The target is an acyl carrier protein from Bacillota.

Target sequence: MSKVSETVFKCHTKLMKERGIERESCAELEVRRANGIDSLGIVNLILDIEEELNIDMDEYLPSIRKCKTIGEIVNIIENACA

Starting nanobody, numbered sequentially along the chain: EVQLVESGGGLVQAGDSLRLSCTASGRGVYLFLFAWFRQAPGKEREFVSVIILSDGYTDYADSVRGRFSISADSAKNTVYLQMNSLKPEDTAVYYCAVYVRFRGPHYDELVRRIHWGQGTQVTVSS

Predicted starting complex, target first:
């Protein structure tokens, strides 16, 4: 498991916990309000990931907003880091 | 330190319009986005609208979609909320929030902060 995927799952698990959802993140989880991700949820997730990885993902935000699963977000960020 | 100044609140009739503004000031920070929240008496603060400054993306709470419009003037570090077709249910204290990034004086990391304004009262009578 890459450092990117570990970071994304950690940050998403934290976001869900803050919203009362007791679940571990994984690549198959959908980007949905039921999984803690709404308009500001996605922003908070990305900001946490940026802080952990010390990267700037502003140019990838439009692509990340189109993702349907957490795994798709991981793929975008891994490609941005390559 | 970031400072936020909201203005434009007031008392209006149902169906009227109001325009709120919020100006951010501060040195050594990079503004990432503006958001508006509101809090009615006895209720929790709720999301109203957001604008992301880098690409102009906007979003709205369902309760205000089609009636409210968010915009920004990045030259003035100012965000606006145009509120049309106001309803008594829109009565609340409206808060501006800004998300900033900056590098601390001792770090190479991006550090983001959420800063809140003091709020401006909007009252819509029936």
């Amino acid at each position: 498991m890459s450092k990117v995927s570990e970071t994304v799952f950690k940050c998403h698990t934290k976001l869900m916990k803050e919203r009362g959802i007791e679940r571990e993140s994984c690549a198959e989880l959908e980007v949905r309000r039921a999984n803690g991700i709404d308009s500001l949820g996605i922003v908070n997730l990305i900001l946490d990931i940026e802080e952990e990885l010390n990267i700037d993902m502003d140019e990838y935000l439009p692509s990340i907003r189109k993702c349907k699963t957490i795994g798709e977000i991981v793929n975008i960020i891994e490609n941005a880091c390559a | 330190e970031v400072q936020l100044v909201e203005s434009g609140g007031g008392l209006v009739q149902a169906g009227d319009s109001l325009r709120l503004s919020c100006t951010a000031s501060g040195r050594g920070v990079y503004l990432f986005l503006f958001a508006w929240f509101r809090q009615a008496p006895g209720k929790e603060r709720e999301f109203v609208s957001v604008i992301i400054l880098s690409d102009g993306y906007t979003d709205y709470a369902d309760s205000v979609r089609g009636r409210f419009s968010i915009s920004a003037d990045s030259a003035k570090n100012t965000v606006y909320l145009q509120m049309n077709s106001l309803k008594p249910e829109d009565t609340a204290v409206y808060y501006c929030a800004v998300y900033v990034r900056f590098r601390g004086p001792h770090y190479d990391e991006l550090v983001r902060r959420i800063h809140w304004g003091q709020g401006t009262q909007v009252t819509v009578s029936s």

All structures and binding outcomes here were computed, and none was measured.

## Candidate 1

E109R and R112H changed CDR3, where Glu109 had grazed the target's Asn54 and Arg112 its Glu51. Predicted affinity improved, and this candidate became the incumbent. His112 packed against the target's Leu47 and hydrogen-bonded to Glu50 and Glu51, while Arg109 bonded to the Glu51 backbone. Both swaps plausibly suited this acidic patch.

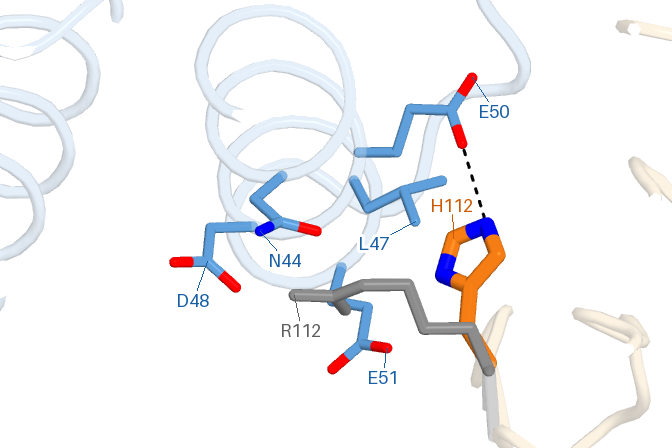
R112H near the target's Leu47, Glu50 and Glu51, with the old side chain gray, the new one orange and target residues blue. Here and below, any dashes link polar atoms that lie close in one sampled model; the text counts only contacts that most of the models share.

## Candidate 2

I52L altered a CDR2 residue resting on the target's Leu61, and R103A a CDR3 residue brushing its Asn54. The predicted verdict was an impaired binder, so the incumbent stayed. Leu52 made only glancing contacts and Ala103 no steady ones. Moving the side chain's branch point may have loosened the fit at 52.

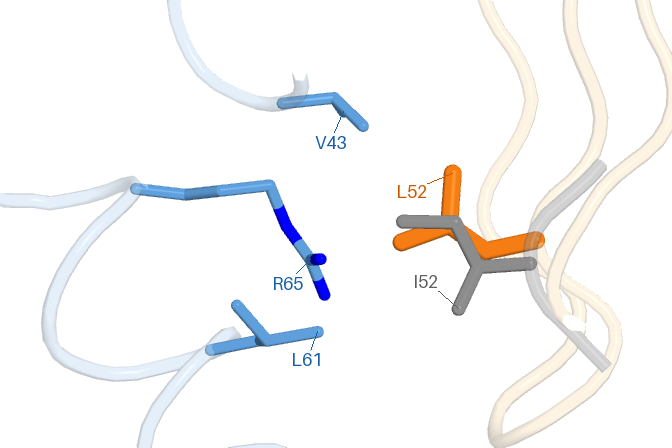
I52L beside the target's Val43, Leu61 and Arg65.

## Candidate 3

Y99S and R109Y replaced CDR3's Tyr99, which lay against the target's Leu47, and Arg109, which touched its Glu51 backbone and Asn54. By the model's account, the pair likely diminished binding greatly, and it was dropped. No reliable pose emerged, so contacts could not explain the result.

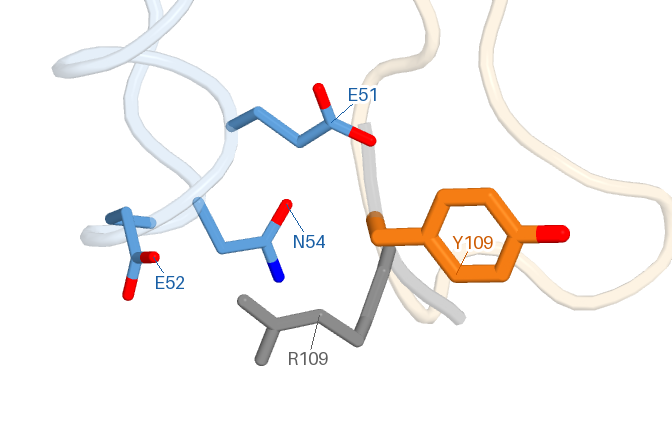
R109Y near the target's Glu51, Glu52 and Asn54.

## Candidate 4

R101K and L110I were CDR3 swaps. Arg101 had formed salt bridges with the target's Glu50, Asp56 and Asp58, and Leu110 had touched its Glu50, Asn54 and Asp56. Interaction was predicted to be favored, making this the incumbent. Lys101 kept the Glu50 and Asp58 bridges, and Ile110 reached the target's Ile55. Better nonpolar fit with the charge preserved may have helped.

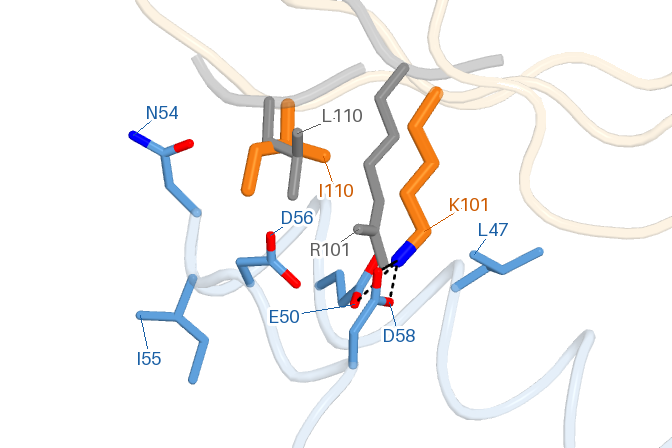
L110I and R101K among the target's Glu50, Ile55, Asp56 and Asp58.

## Candidate 5

D55Q replaced CDR2's salt bridge partner for the target's Arg65, and V111I a CDR3 residue skimming its Glu51. Predicted affinity fell, and neither swap was kept. Gln55 bonded to the target's Asp58 backbone and touched Pro62, while Ile111 stayed peripheral. A neutral amide probably could not make up for the lost charge pair.

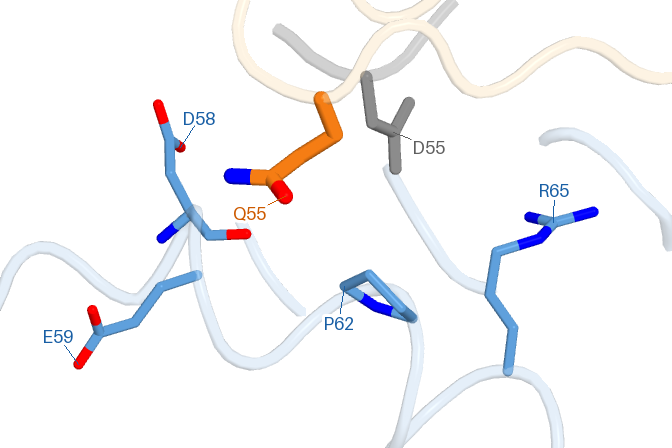
D55Q near the target's Asp58, Pro62 and Arg65.

## Candidate 6

L33F enlarged a CDR1 residue touching the target's Val43. Y99V shrank Tyr99, which in the incumbent covered the target's Leu40, Val43 and Leu47 and hydrogen-bonded to Asn44. The model returned an impaired binder, which was set aside. Phe33 added contact with Leu40, but Val99 hardly reached Leu47. Either ring crowding or lost coverage could have been responsible.

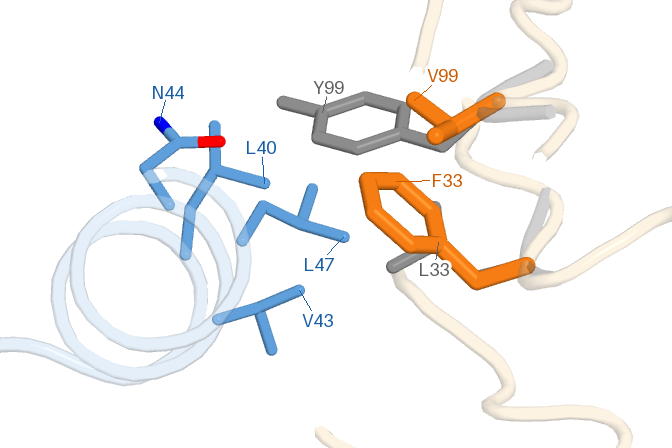
Y99V and L33F facing the target's Leu40, Val43, Asn44 and Leu47.

## Candidate 7

F32R replaced a CDR1 ring lying on the target's Leu47, Asp58 and Leu61, and D55Y the partner of its Arg65. The model suggested greatly diminished binding, and the incumbent held. Arg32 bridged to the target's Glu50 and Asp58, but the binder's Lys101 lost Glu50, and Tyr55 settled on Asp58 and Pro62. The new charge may simply have competed with Lys101 while the Arg65 bridge was forfeited.

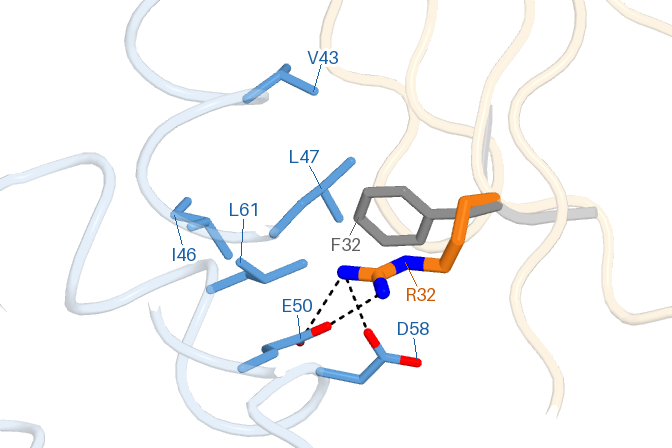
F32R near the target's Leu47, Glu50, Asp58 and Leu61.

## Candidate 8

Y99V and R109Y replaced Tyr99, on the target's Leu40-to-Leu47 stretch, and Arg109, against its Asn54. Predicted interaction was essentially unaffected, and the incumbent remained. Both new residues made only faint contacts, but the binder's His112 regained the target's Glu50 and its Tyr107 bonded to Asn54. These gains may have compensated. Tyr99 was evidently replaceable here, which cast suspicion on L33F in candidate 6 and Y99S in candidate 3.

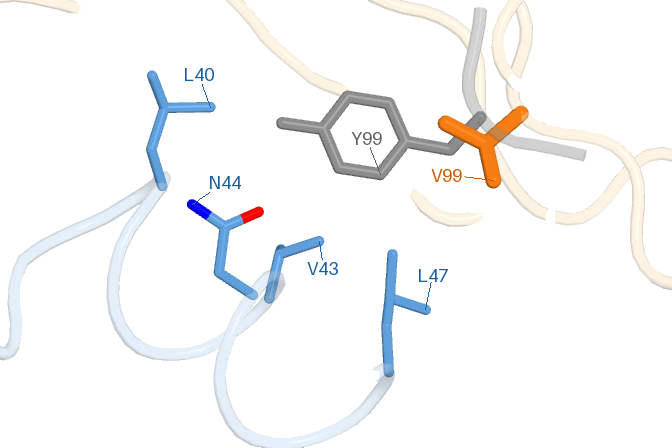
Y99V opposite the target's Leu40, Val43, Asn44 and Leu47.

## Candidate 9

L33F and I52L changed Leu33, which rested on the target's Val43, and Ile52, which now only brushed its Val43 and Arg65. Predicted affinity dropped sharply, and the pair was discarded. Phe33 touched Leu40 and Val43, and Leu52 also met Val43, but the binder's Tyr99 lost that contact. Crowding around Val43 was a possible cause.

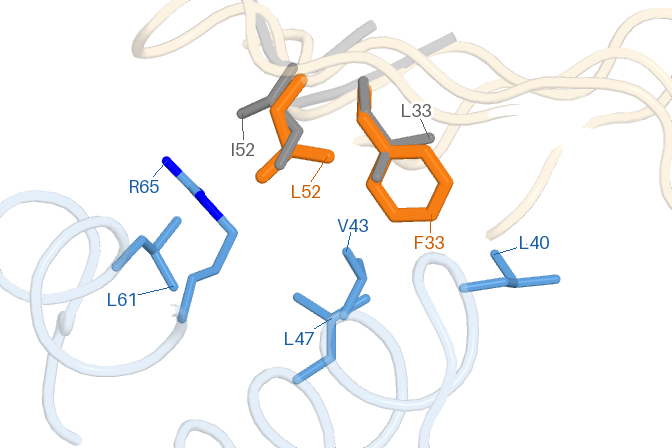
L33F and I52L around the target's Leu40, Val43 and Leu61.

## Candidate 10

Y30L in CDR1 and D59L in CDR2 replaced residues hydrogen-bonded to the target's Asp58 and Ser39, respectively. The computed verdict was a weaker binder, leaving the incumbent in place. Leu30 had no lasting contact, and Leu59 touched Ser39 without bonding. Leucine has no polar side-chain group, which probably mattered beside these polar partners.

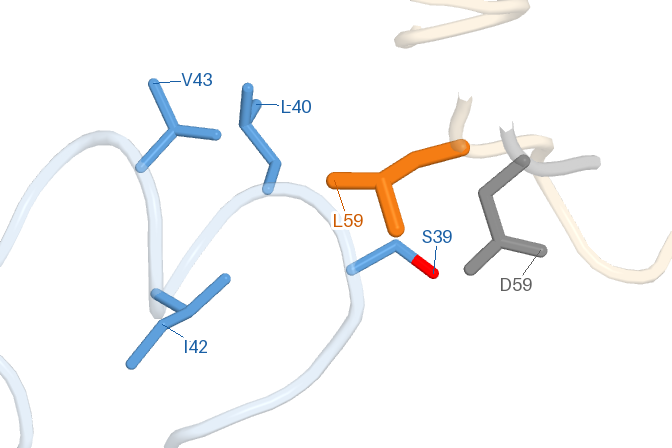
D59L beside the target's Ser39 and Leu40.

## Candidate 11

I52A trimmed a residue grazing the target's Val43 and Arg65, and D55Y replaced the aspartate paired with that arginine. According to the model, binding was likely much diminished, so neither was retained. Ala52 lost touch with the target, while Tyr55 lay on its Asp58, Glu59 and Pro62. Ring contacts again seemed a poor substitute for the salt bridge, though I52A may have contributed.

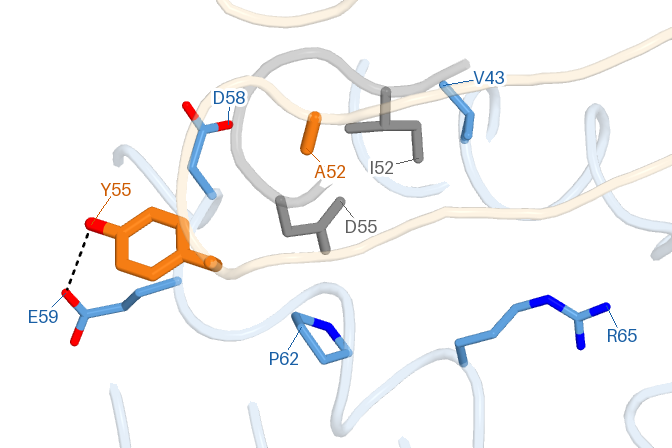
D55Y and I52A near the target's Val43, Asp58, Pro62 and Arg65.

## Candidate 12

Y99K replaced the ring spanning the target's Leu40, Val43, Asn44 and Leu47, and H112V the histidine engaging its Leu47 and Glu51. Interaction was predicted to be strongly disfavored, and the incumbent stood. Lys99 still bonded to Asn44 but packed only against Leu47, and Val112 lost the side-chain bond to Glu51. A charge on a nonpolar patch and valine beside an acid were both plausible mismatches.

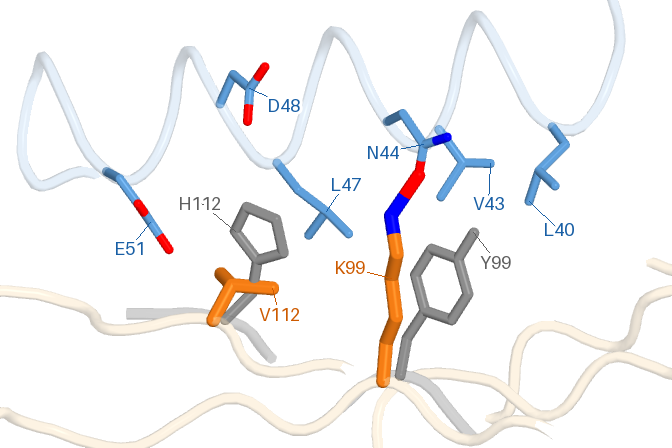
Y99K and H112V along the target's Asn44, Leu47 and Glu51.

## Candidate 13

Y99M changed that same tyrosine, and K101R reverted the lysine bridging the target's Glu50 and Asp58. Modelled affinity was reduced, and the swaps were dropped. Arg101 added a bridge to the target's Asp56, whereas Met99 touched only Leu47. The extra bridge apparently brought no net benefit, in keeping with candidate 4.

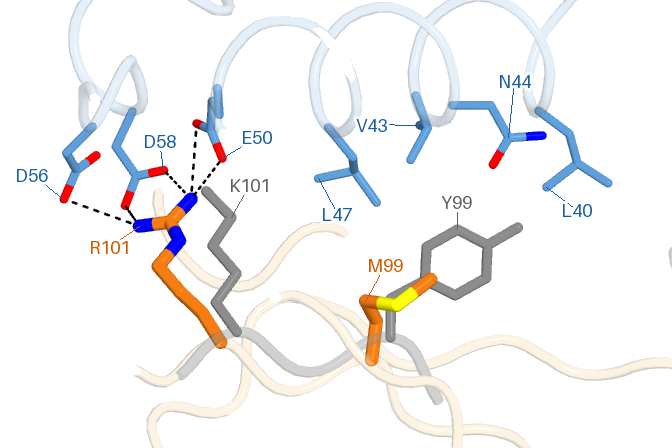
K101R and Y99M near the target's Leu47, Glu50, Asp56 and Asp58.

## Candidate 14

F32V shrank the ring on the target's Leu47, Asp58 and Leu61, and Y57F removed the hydroxyl from a CDR2 ring lying against its Arg65. The prediction was an improved binder, which became the incumbent. Val32 kept only Leu47, and Phe57 stayed on Arg65. The binder's Leu33, Ile52 and Arg103 gained contacts with the target's Leu40, Val43 and Asn54, respectively. Less bulk may have let the loops settle, although neither swap was tested alone.

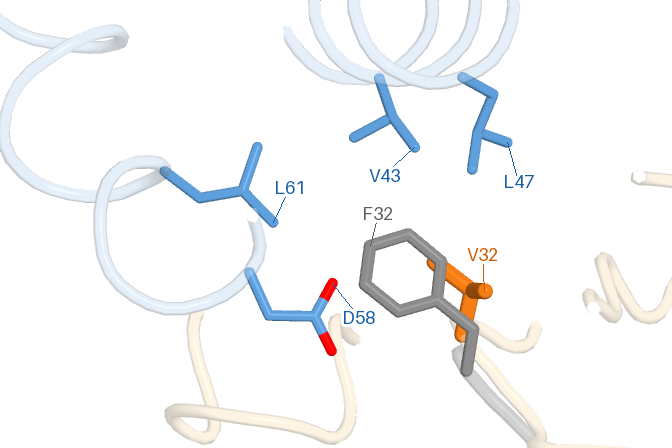
F32V near the target's Val43, Leu47, Asp58 and Leu61.

## Candidate 15

I52M and S54A altered CDR2, where Ile52 rested on the target's Val43 and Ser54 skimmed its Asp58 and Leu61. The model indicated that binding likely weakened, so the incumbent stayed. Met52 kept the Val43 contact, and Ala54 made no steady one. These small differences did not clearly explain the decline.

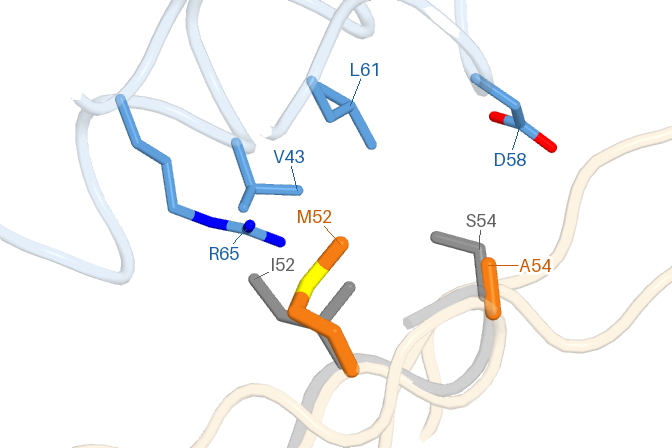
I52M and S54A near the target's Val43, Asp58 and Leu61.

## Candidate 16

D55N and F57I changed two residues holding the target's Arg65, one through charge and one through packing. Predicted interaction was disfavored, and both were rejected. Asn55 and Ile57 scarcely reached Arg65, and several CDR3 contacts disappeared. The arginine probably preferred an acid and a flat ring as neighbors.

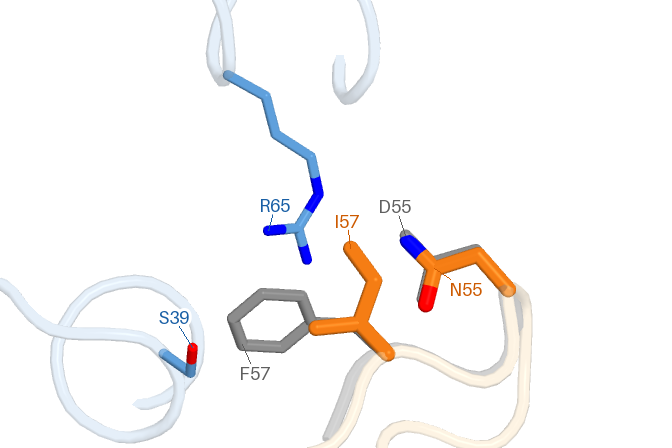
F57I and D55N by the target's Ser39 and Arg65, with the old binder laid onto the new pose.

## Candidate 17

D59I replaced the aspartate bonded to the target's Ser39, and V111H the valine grazing its Glu51. Computed affinity declined, and the incumbent held. His111 gained a hydrogen bond to Glu51, but Ile59 lost the one to Ser39, and packing shifted around the target's Leu40 and Val43. As in candidate 10, a nonpolar residue seemed ill suited to the serine.

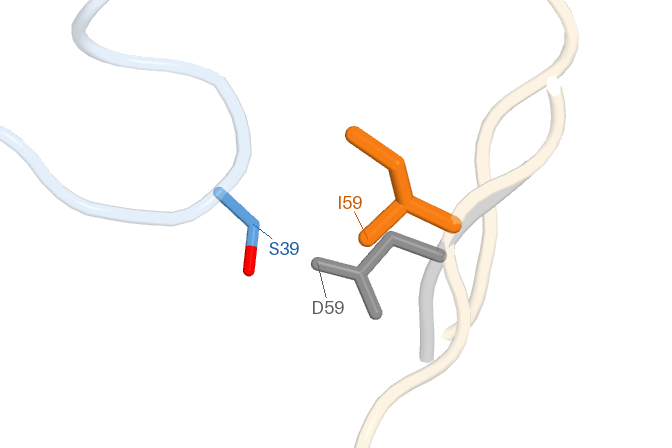
D59I beside the target's Ser39.

## Candidate 18

Y99K replaced the tyrosine on the target's Leu40, Asn44 and Leu47, and I114L a CDR3 residue brushing its Asn44. The predicted verdict was an impaired binder, and it was not adopted. Lys99 kept the Asn44 bond and Leu47 contact but lost Leu40, and Leu114 had no steady contact. Lysine again appeared a poor match for this nonpolar surface.

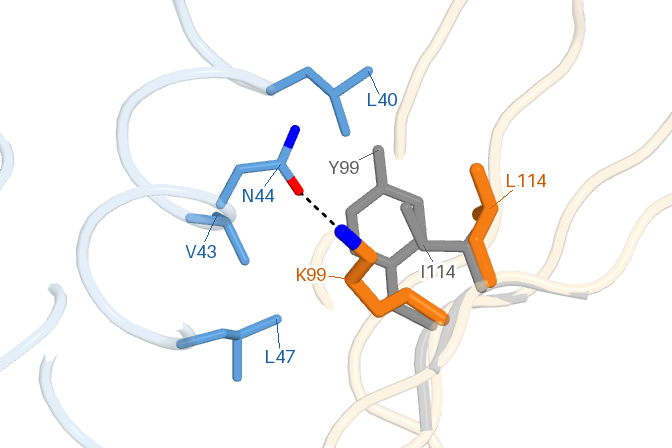
Y99K and I114L near the target's Leu40, Asn44 and Leu47.

## What the predictions favored

Candidate 14 was the best overall, carrying F32V, Y57F, R101K, E109R, L110I and R112H. It was predicted to bind far better than the starting nanobody, with a confidently modelled interface.

Final sequence: EVQLVESGGGLVQAGDSLRLSCTASGRGVYLVLFAWFRQAPGKEREFVSVIILSDGFTDYADSVRGRFSISADSAKNTVYLQMNSLKPEDTAVYYCAVYVKFRGPHYDRIVHRIHWGQGTQVTVSS

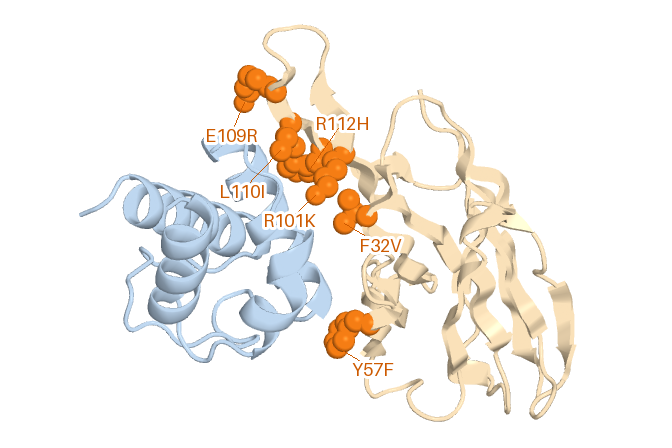
The final complex, with the target pale blue, the binder pale orange and side chains that differ from the start as orange spheres.

Because swaps came in pairs, preferences at single positions remained inferences. Over the target's Leu40, Val43 and Leu47, the predictions favored modest nonpolar side chains at binder positions 32, 33 and 52, supported by framework Phe37. Tyr99 added coverage and a bond to the target's Asn44, though valine was tolerated there in one pairing.

Around that patch, they favored complementary partners: Lys101 for the target's Glu50, Asp56 and Asp58, His112 and Arg109 for its Glu51, and Ile110 along its Asn54-to-Asp56 loop. The binder's Asp55 and Phe57 held the target's Arg65, while Asp59 and Tyr30 bonded to its Ser39 and Asp58.

The predictions argued against removing the acids at binder positions 55 and 59, replacing Ile52, putting a ring at 33, or placing a positive charge at 32 or 99. New contacts often failed to pay when established ones were lost.